The starting design is a 91-residue helical minibinder, modelled against an AcrR-family transcriptional regulator from Lachnospiraceae.

Target: MTASGETKILHTKERIRNSLIQMLGNITIEKITIKELCMTAGINRTTFYKYYGSQYDVLNEIASIYISKTTALLMENLAEDRKIADDLVNALQFIKDNADFFILFLGKDNLNPISDISSLLPDFNKFVLASMRNSSITEYEKKYLSSYVLHGSVKMISDWISDGCSLSCQKMCSLILNASGRVIGI

Starting design: SKKELKKRIKEAGKKVTKSPKSFRKFLRLVAKNFDADFLEEVAKETTNKFAKKILEKIVKALKKSKAKEKPNLFELILELQLASAFWSQAQ

Computed backbone of the complex, before any changes:
Amino acid sequence: MTASGETKILHTKERIRNSLIQMLGNITIEKITIKELCMTAGINRTTFYKYYGSQYDVLNEIASIYISKTTALLMENLAEDRKIADDLVNALQFIKDNADFFILFLGKDNLNPISDISSLLPDFNKFVLASMRNSSITEYEKKYLSSYVLHGSVKMISDWISDGCSLSCQKMCSLILNASGRVIGI
Amino acid sequence: SKKELKKRIKEAGKKVTKSPKSFRKFLRLVAKNFDADFLEEVAKETTNKFAKKILEKIVKALKKSKAKEKPNLFELILELQLASAFWSQAQ
């Protein structure tokens, strides 16, 4: 594939994605036909089928690109010199500013994380939660408490998104950190 | 450049468990090129086991670009941010 060919493919895919976004402003994905999408994008069906099987594949690609960009930006807000509460508030504000998009993923039973990070929790406890103030708990028990705090915090954020971000980002952050602090002893 | 960024991520990875600041610096550097192929290459060259596990989980989530799997990438990043926040609170 030449560089010119790759650029043409990117422009064609971008036109298809932008056309779908435009159409979704007025009608639901179920009512969008591939014929209509191609007409809006200025391409023929043969060109569409080179890249996608349906309008749902286009939507999935849009969501993937958006989530990758937004999670990268969210991670970049982690600054060495800022207070940690400011980082969490900024993350919540970013979610609130994009809540309509994040709700699409909550329609699949919320952010109930069957989290791969749980396999990291024992190592994380050694270095991240080593100063838990309840000195009577074992490293094995810290695993359960860390899981409780992490999953509970994610659930609080999920519920907040689902209710339209009714509490301010500052209040949500305070609730998360205070509830978690009582469990961890911080 | 990508070559210089890879070197910085690998060096930050050696210090990832030393402090919340070191952990956040590692994540910030990873975010500068949030590409599955690039981060997979970095992961193969990363020796710190914790940093390697984080990179591999991000790479796996990035390669699973289907809508059903997208919540896992967002959830992973959010969980990393929460873990960093709790670690800082415990200091």
């Amino acid at each position: 594939m030449t560089a010119s060919g790759e650029t043409k493919i990117l422009h064609t895919k971008e036109r298809i994605r932008n056309s779908l976004i435009q159409m979704l402003g007025n009608i639901t994905i179920e009512k969008i036909t591939i014929k209509e999408l191609c007409m809006t994008a200025g391409i023929n069906r043969t060109t569409f089928y080179k890249y996608y099987g349906s309008q749902y594949d286009v939507l999935n690609e849009i969501a993937s690109i958006y989530i990758s960009k937004t999670t990268a930006l969210l991670m970049e807000n982690l600054a060495e010199d800022r207070k940690i509460a400011d980082d969490l508030v900024n993350a919540l504000q970013f979610i609130k500013d994009n809540a309509d998009f994040f709700i699409l993923f909550l329609g699949k039973d919320n952010l109930n994380p069957i989290s791969d990070i749980s396999s990291l929790l024992p190592d994380f406890n050694k270095f991240v939660l080593a100063s838990m103030r309840n000195s009577s708990i074992t490293e094995y028990e810290k695993k359960y408490l860390s899981s409780y705090v992490l999953h509970g915090s994610v659930k609080m954020i999920s519920d907040w998104i689902s209710d339209g971000c009714s509490l301010s980002c500052q209040k949500m952050c305070s609730l998360i950190l205070n509830a978690s602090g009582r469990v961890i002893g911080i | 450049s990508k070559k210089e960024l890879k070197k910085r991520i690998k060096e930050a990875g050696k210090k990832v468990t030393k402090s919340p600041k070191s952990f956040r610096k590692f994540l910030r550097l990873v975010a500068k090129n949030f590409d599955a192929d690039f981060l997979e290459e970095v992961a193969k060259e990363t020796t710190n086991k914790f940093a390697k596990k984080i990179l591999e989980k991000i790479v796996k989530a990035l390669k699973k670009s289907k809508a059903k799997e997208k919540p896992n990438l967002f959830e992973l990043i959010l969980e990393l941010q929460l873990a960093s926040a709790f670690w800082s609170q415990a200091q």

The binder lays its fifth helix along a largely nonpolar surface, with F74 against target I95 and F102, L78 against target I157, and F86 among target V149, L150 and I184. Helices 2 and 4 add flanking contacts. All structures here are computed, and every outcome is a prediction drawn from the modelled interface rather than a measurement.

Each variant is compared with the parent sequence, the best design up to that point. Residues belong to the binder unless marked as the target's.

## Variant 1: L73→N and Q89→L

Given L73→N and Q89→L, the variant is expected to fall far short of the parent sequence in binding. In the parent, L73 rests on target I67 and Q89 on target I186, but the variant finds no reliable placement. Polar asparagine may suit the isoleucine poorly, though either substitution could be responsible.

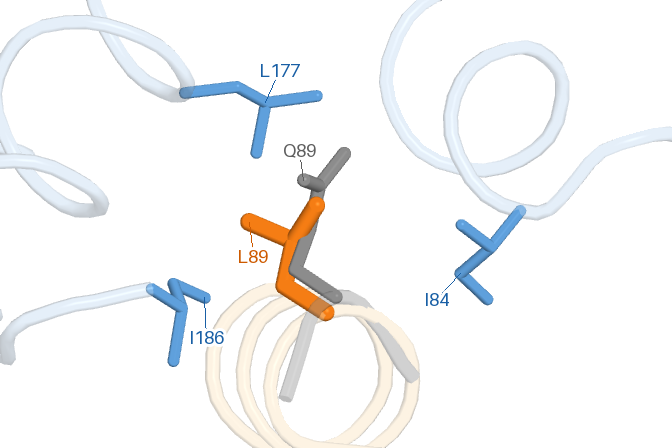
Q89→L near target I84, L177 and I186, with the old side chain gray, the new one orange and target residues blue. Only one of the repeated predictions is pictured each time, with dashes for its possible hydrogen bonds; some don't hold up in repeat predictions, and the text doesn't count them.

## Variant 2: L27→H and E79→D

Judged against the parent, the predicted hold of the L27→H, E79→D variant is far looser. L27 originally meets target M75 and L78, while E79 reaches target P113, I117 and V154. The variant's position is uncertain. Histidine adds polarity and aspartate shortens the reach, and either might disrupt packing.

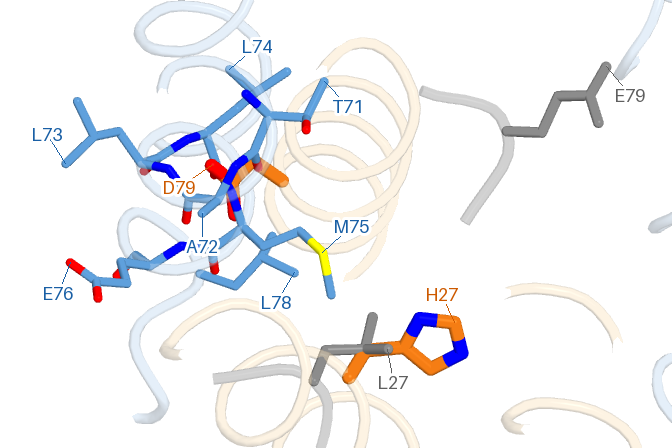
L27→H and E79→D, overlaid on the parent's pose, with target L74, M75 and L78.

## Variant 3: A85→I

With A85→I, the design likely ranks above the parent as a binder. Alanine touches only target I84, whereas isoleucine also reaches target L88, plausibly filling spare nonpolar space. The binder shifts, and Q89 gains hydrogen bonds to target S180 and the backbone of target L177, while K21 loses target E80. This variant becomes the parent sequence.

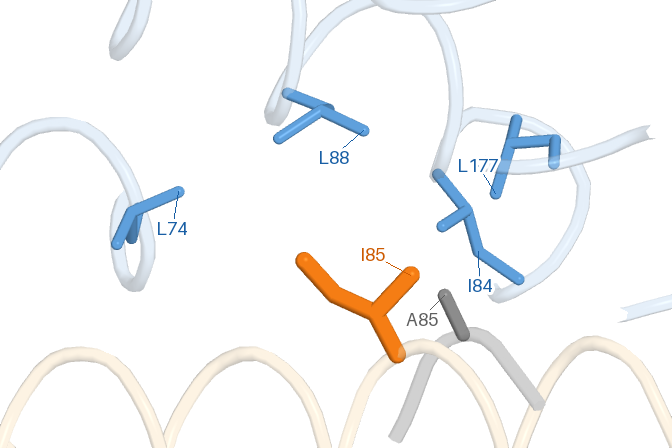
A85→I beside target I84 and L88.

## Variant 4: L82→S

Given L82→S, binding is expected to fall far below the parent's. Leucine sits against target S153 and V154, and with serine no convincing complex emerges. A small, polar side chain probably leaves a gap in the middle of the interface.

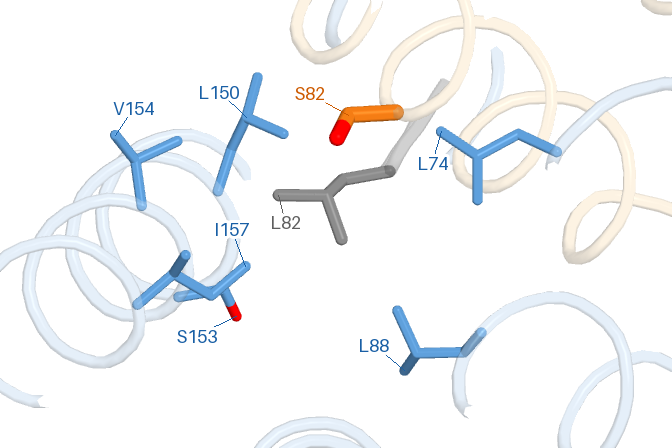
L82→S, overlaid on the parent's pose, near target L88, S153 and V154.

## Variant 5: L80→F and Q89→Y

Next to the parent, the L80→F, Q89→Y variant has a much looser predicted grip. Position 80 trades target F124 for target I117 and L121. Tyrosine at 89 keeps target I186 and adds target I84, but forfeits glutamine's hydrogen bonds. That loss may matter, although it cannot be separated from the added bulk at 80.

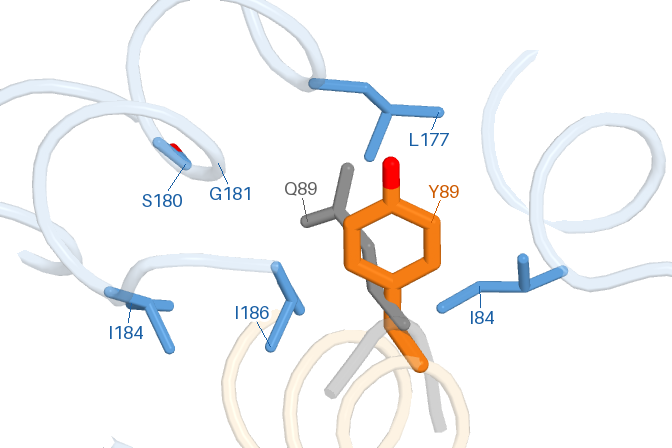
Q89→Y among target I84, L177, S180 and I186.

## Variant 6: A90→Q

With A90→Q, the design likely ranks far below the parent as a binder. Alanine lies against target S131, while the glutamine variant cannot be placed with confidence. A long, polar side chain may fit badly beside nearby target M132, I184 and I186.

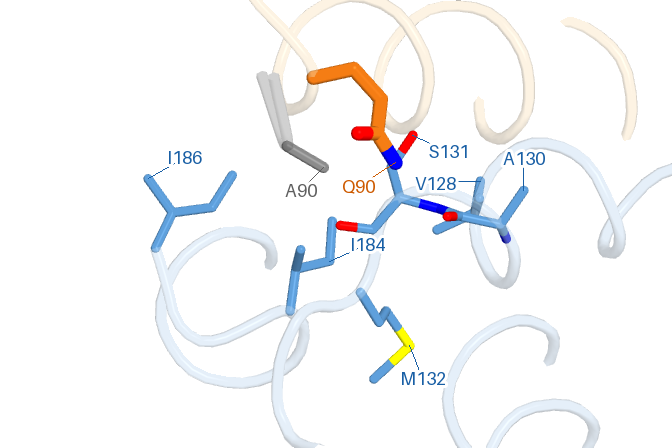
A90→Q, overlaid on the parent's pose, near target S131, M132 and I186.

## Variant 7: I85→V and F86→H

Given I85→V and F86→H, the variant is expected to bind far more weakly than the parent. I85 covers target I84 and L88, and F86 nestles among target V149, L150, S153, I176, S180 and I184. No dependable binding mode remains. Both substitutions remove hydrophobic surface, so either could contribute.

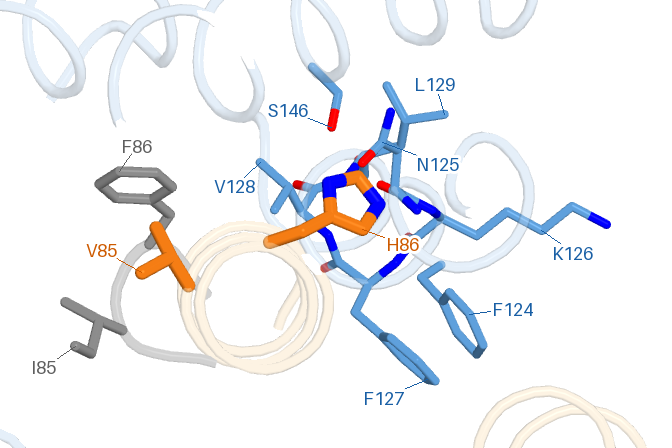
I85→V and F86→H, overlaid on the parent's pose, with target F124, F127 and V128.

## Variant 8: L80→V

Judged against the parent, the L80→V variant's modelled hold is looser. Leucine reaches target F124, but the shorter valine only grazes target I117. A new salt bridge from K57 to target D116 apparently does not make up for the lost packing.

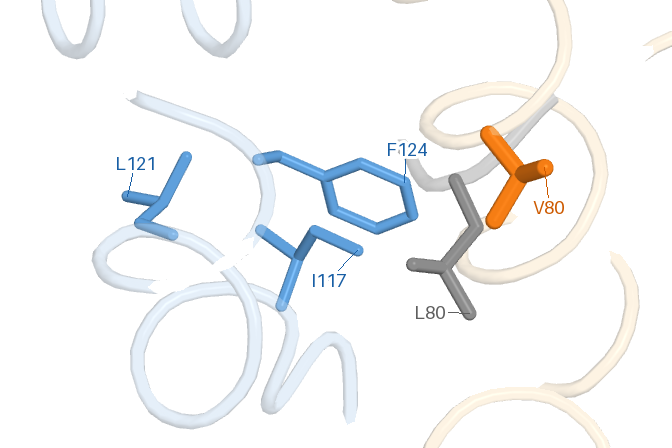
L80→V near target I117, L121 and F124.

## Variant 9: F34→L and A90→V

With F34→L and A90→V, the design likely ranks alongside the parent as a binder. Valine keeps target S131 and adds target M132, I184 and I186, but leucine at 34 only brushes target I67, where phenylalanine packs. L76 and L80 also lose contacts. Gains and losses may cancel, and the parent sequence stays.

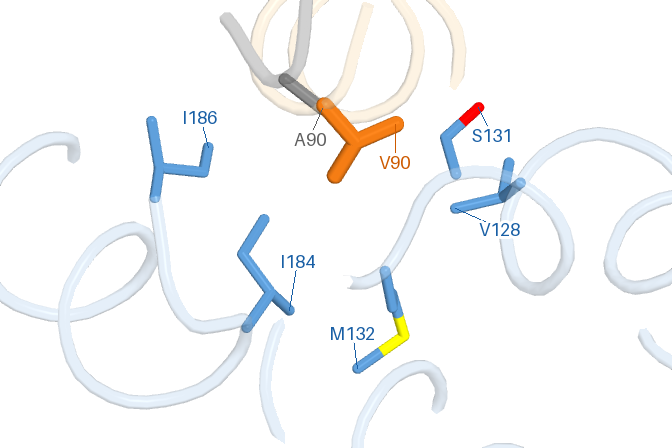
A90→V among target S131, M132, I184 and I186.

## Variant 10: L78→K

Given L78→K, the variant is expected to trail the parent by a wide margin in binding. Leucine presses on target I157, and the lysine variant has no well-defined place on the target. Burying a charge against this nonpolar residue is probably costly.

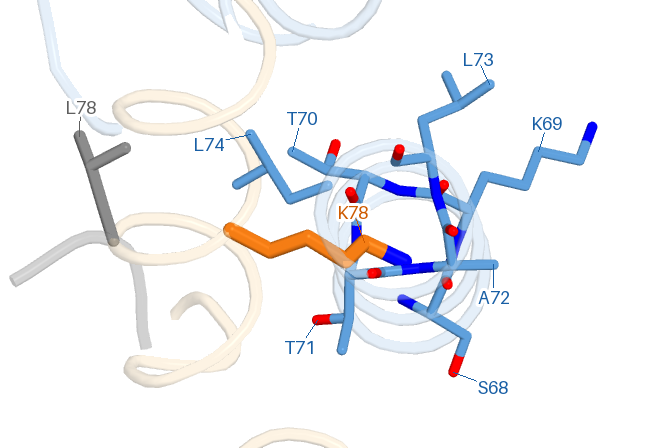
L78→K, overlaid on the parent's pose, with target T70, T71 and L74.

## Variant 11: F23→L

Compared with the parent, the F23→L variant's predicted grip is looser. Neither side chain touches the target consistently here, so direct contacts do not explain the result. The binder shifts, with F34 losing target I67 and L76 losing target I117 as other contacts form. Phenylalanine may help brace the binder's own helices.

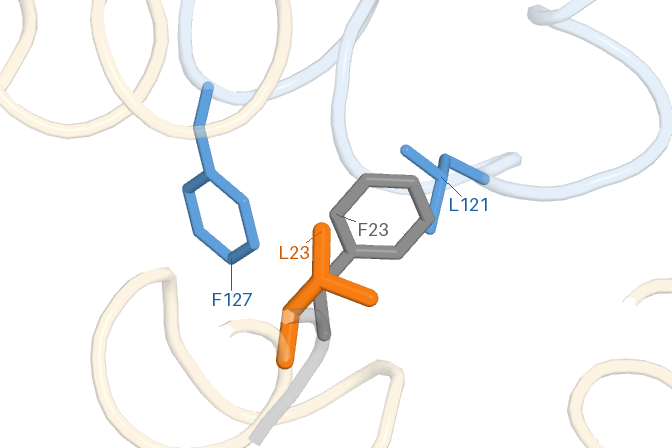
F23→L with target L121 and F127.

## Variant 12: F50→L and E75→W

With F50→L and E75→W, the design likely outranks the parent as a binder. Glutamate at 75 has no lasting contact, whereas tryptophan spreads over target P113, V154 and S158. Position 50 moves from target F127 to target D123 as the binder resettles. The new aromatic packing is an appealing explanation, but neither substitution is tested alone. Both are carried forward.

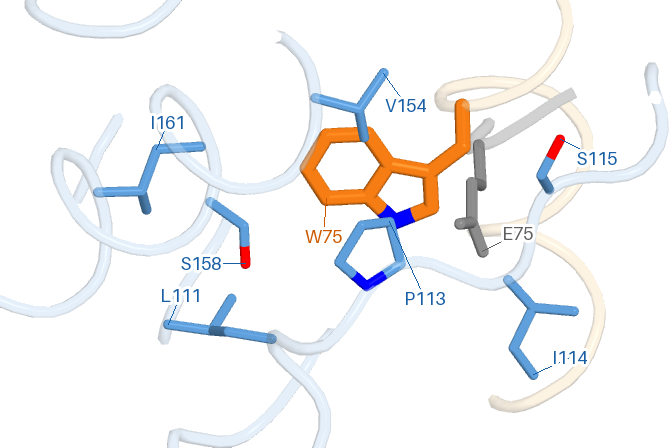
E75→W against target P113, V154 and S158.

## Variant 13: L78→Y

Given L78→Y, binding is expected to fall far short of the parent's. Leucine's contact with target I157 gives way to an uncertain complex. Together with the lysine result, this suggests a snug nonpolar site that tolerates neither charge nor a bulky ring bearing a hydroxyl.

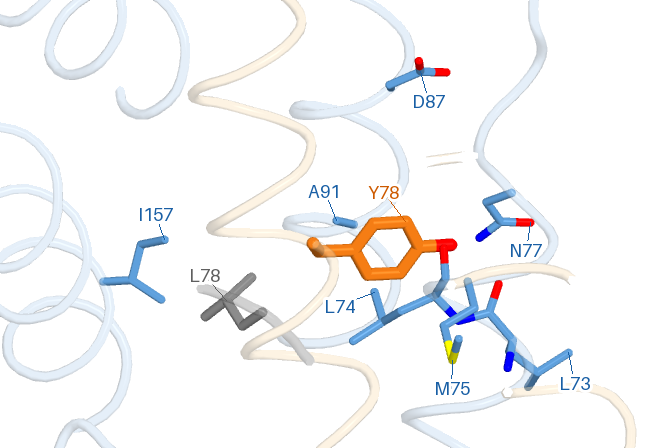
L78→Y, overlaid on the parent's pose, with target L74, A91 and I157.

## Variant 14: P71→A

Judged against the parent, the P71→A variant's computed hold is firmer. Both residues touch target L106, so that contact does not explain the gain. Alanine restores a backbone NH and may let the start of helix 5 settle differently. Elsewhere, R24 forms a hydrogen bond to the backbone of target A79, while L73 loses target I67. The substitution joins the parent sequence.

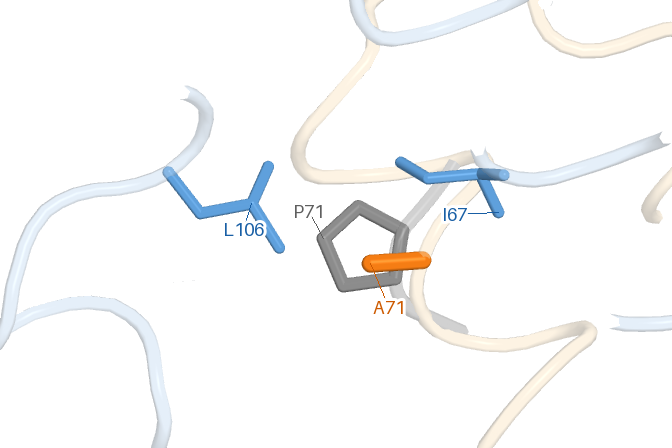
P71→A near target I67 and L106.

## Variant 15: Q81→G

With Q81→G, the design likely ranks above the parent as a binder. Glutamine leans on target L78, while glycine makes only glancing contact with target L74 and M75. The binder shifts, and R24 moves its hydrogen bond from the backbone of target A79 to that of target L74, also packing on target M75. Glycine usually destabilizes helices, but here it may make room for a closer fit. It is carried forward.

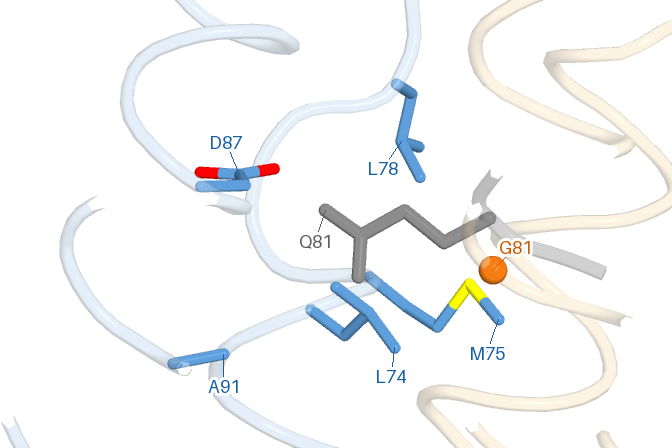
Q81→G near target L74, M75 and L78.

## Variant 16: K70→F and A83→I

Given K70→F and A83→I, the variant is expected to bind less well than the parent. Phenylalanine keeps lysine's contacts with target N60, A63 and F105 and adds target S64 and I67. Isoleucine meets target F124 and L150, just as alanine does. However, L82 loses target L88, and S65 loses its backbone hydrogen bond to target N60. Extra bulk at either position may push neighbors out of place.

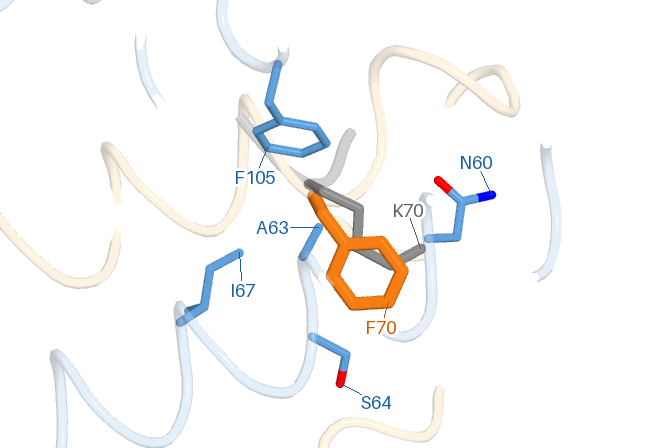
K70→F among target N60, A63, I67 and F105.

## What this target wants

The best design is variant 15, which combines F50→L, P71→A, E75→W, Q81→G and A85→I. It has a confidently modelled interface and is predicted to bind far better than the starting design.

Final design: SKKELKKRIKEAGKKVTKSPKSFRKFLRLVAKNFDADFLEEVAKETTNKLAKKILEKIVKALKKSKAKEKANLFWLILELGLASIFWSQAQ

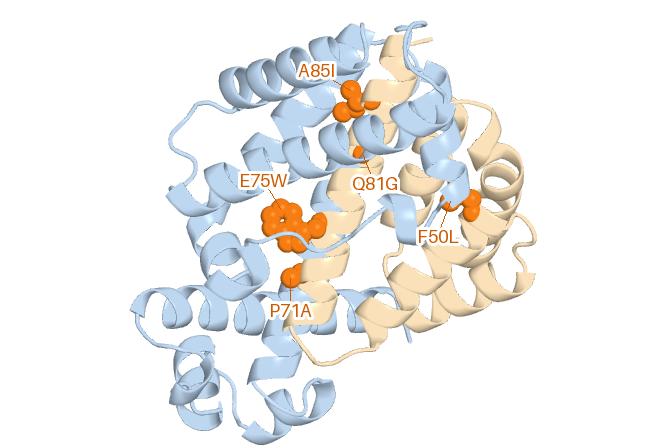
The final complex, with the target pale blue, the binder pale orange and side chains changed from the start as orange spheres.

The predictions favor a closely fitted hydrophobic face on helix 5. Leucine suits positions 78, 80 and 82, against target I157, F124 and L88 respectively, and isoleucine suits 85, beside target I84. Aromatic F74, W75 and F86 cover broad nonpolar patches, though none is tested in isolation. Small residues are favored at 71 and 81, and alanine or possibly valine at 90. From helix 2, R24 adds backbone hydrogen bonds and a salt bridge to target D87, and F23 is worth keeping.

The predictions disfavor lysine or tyrosine at 78, serine at 82, glutamine at 90 and shortening to valine at 80. Both variants replacing Q89 fare poorly, though each carries another substitution. Added bulk appears useful only where the target leaves room for it.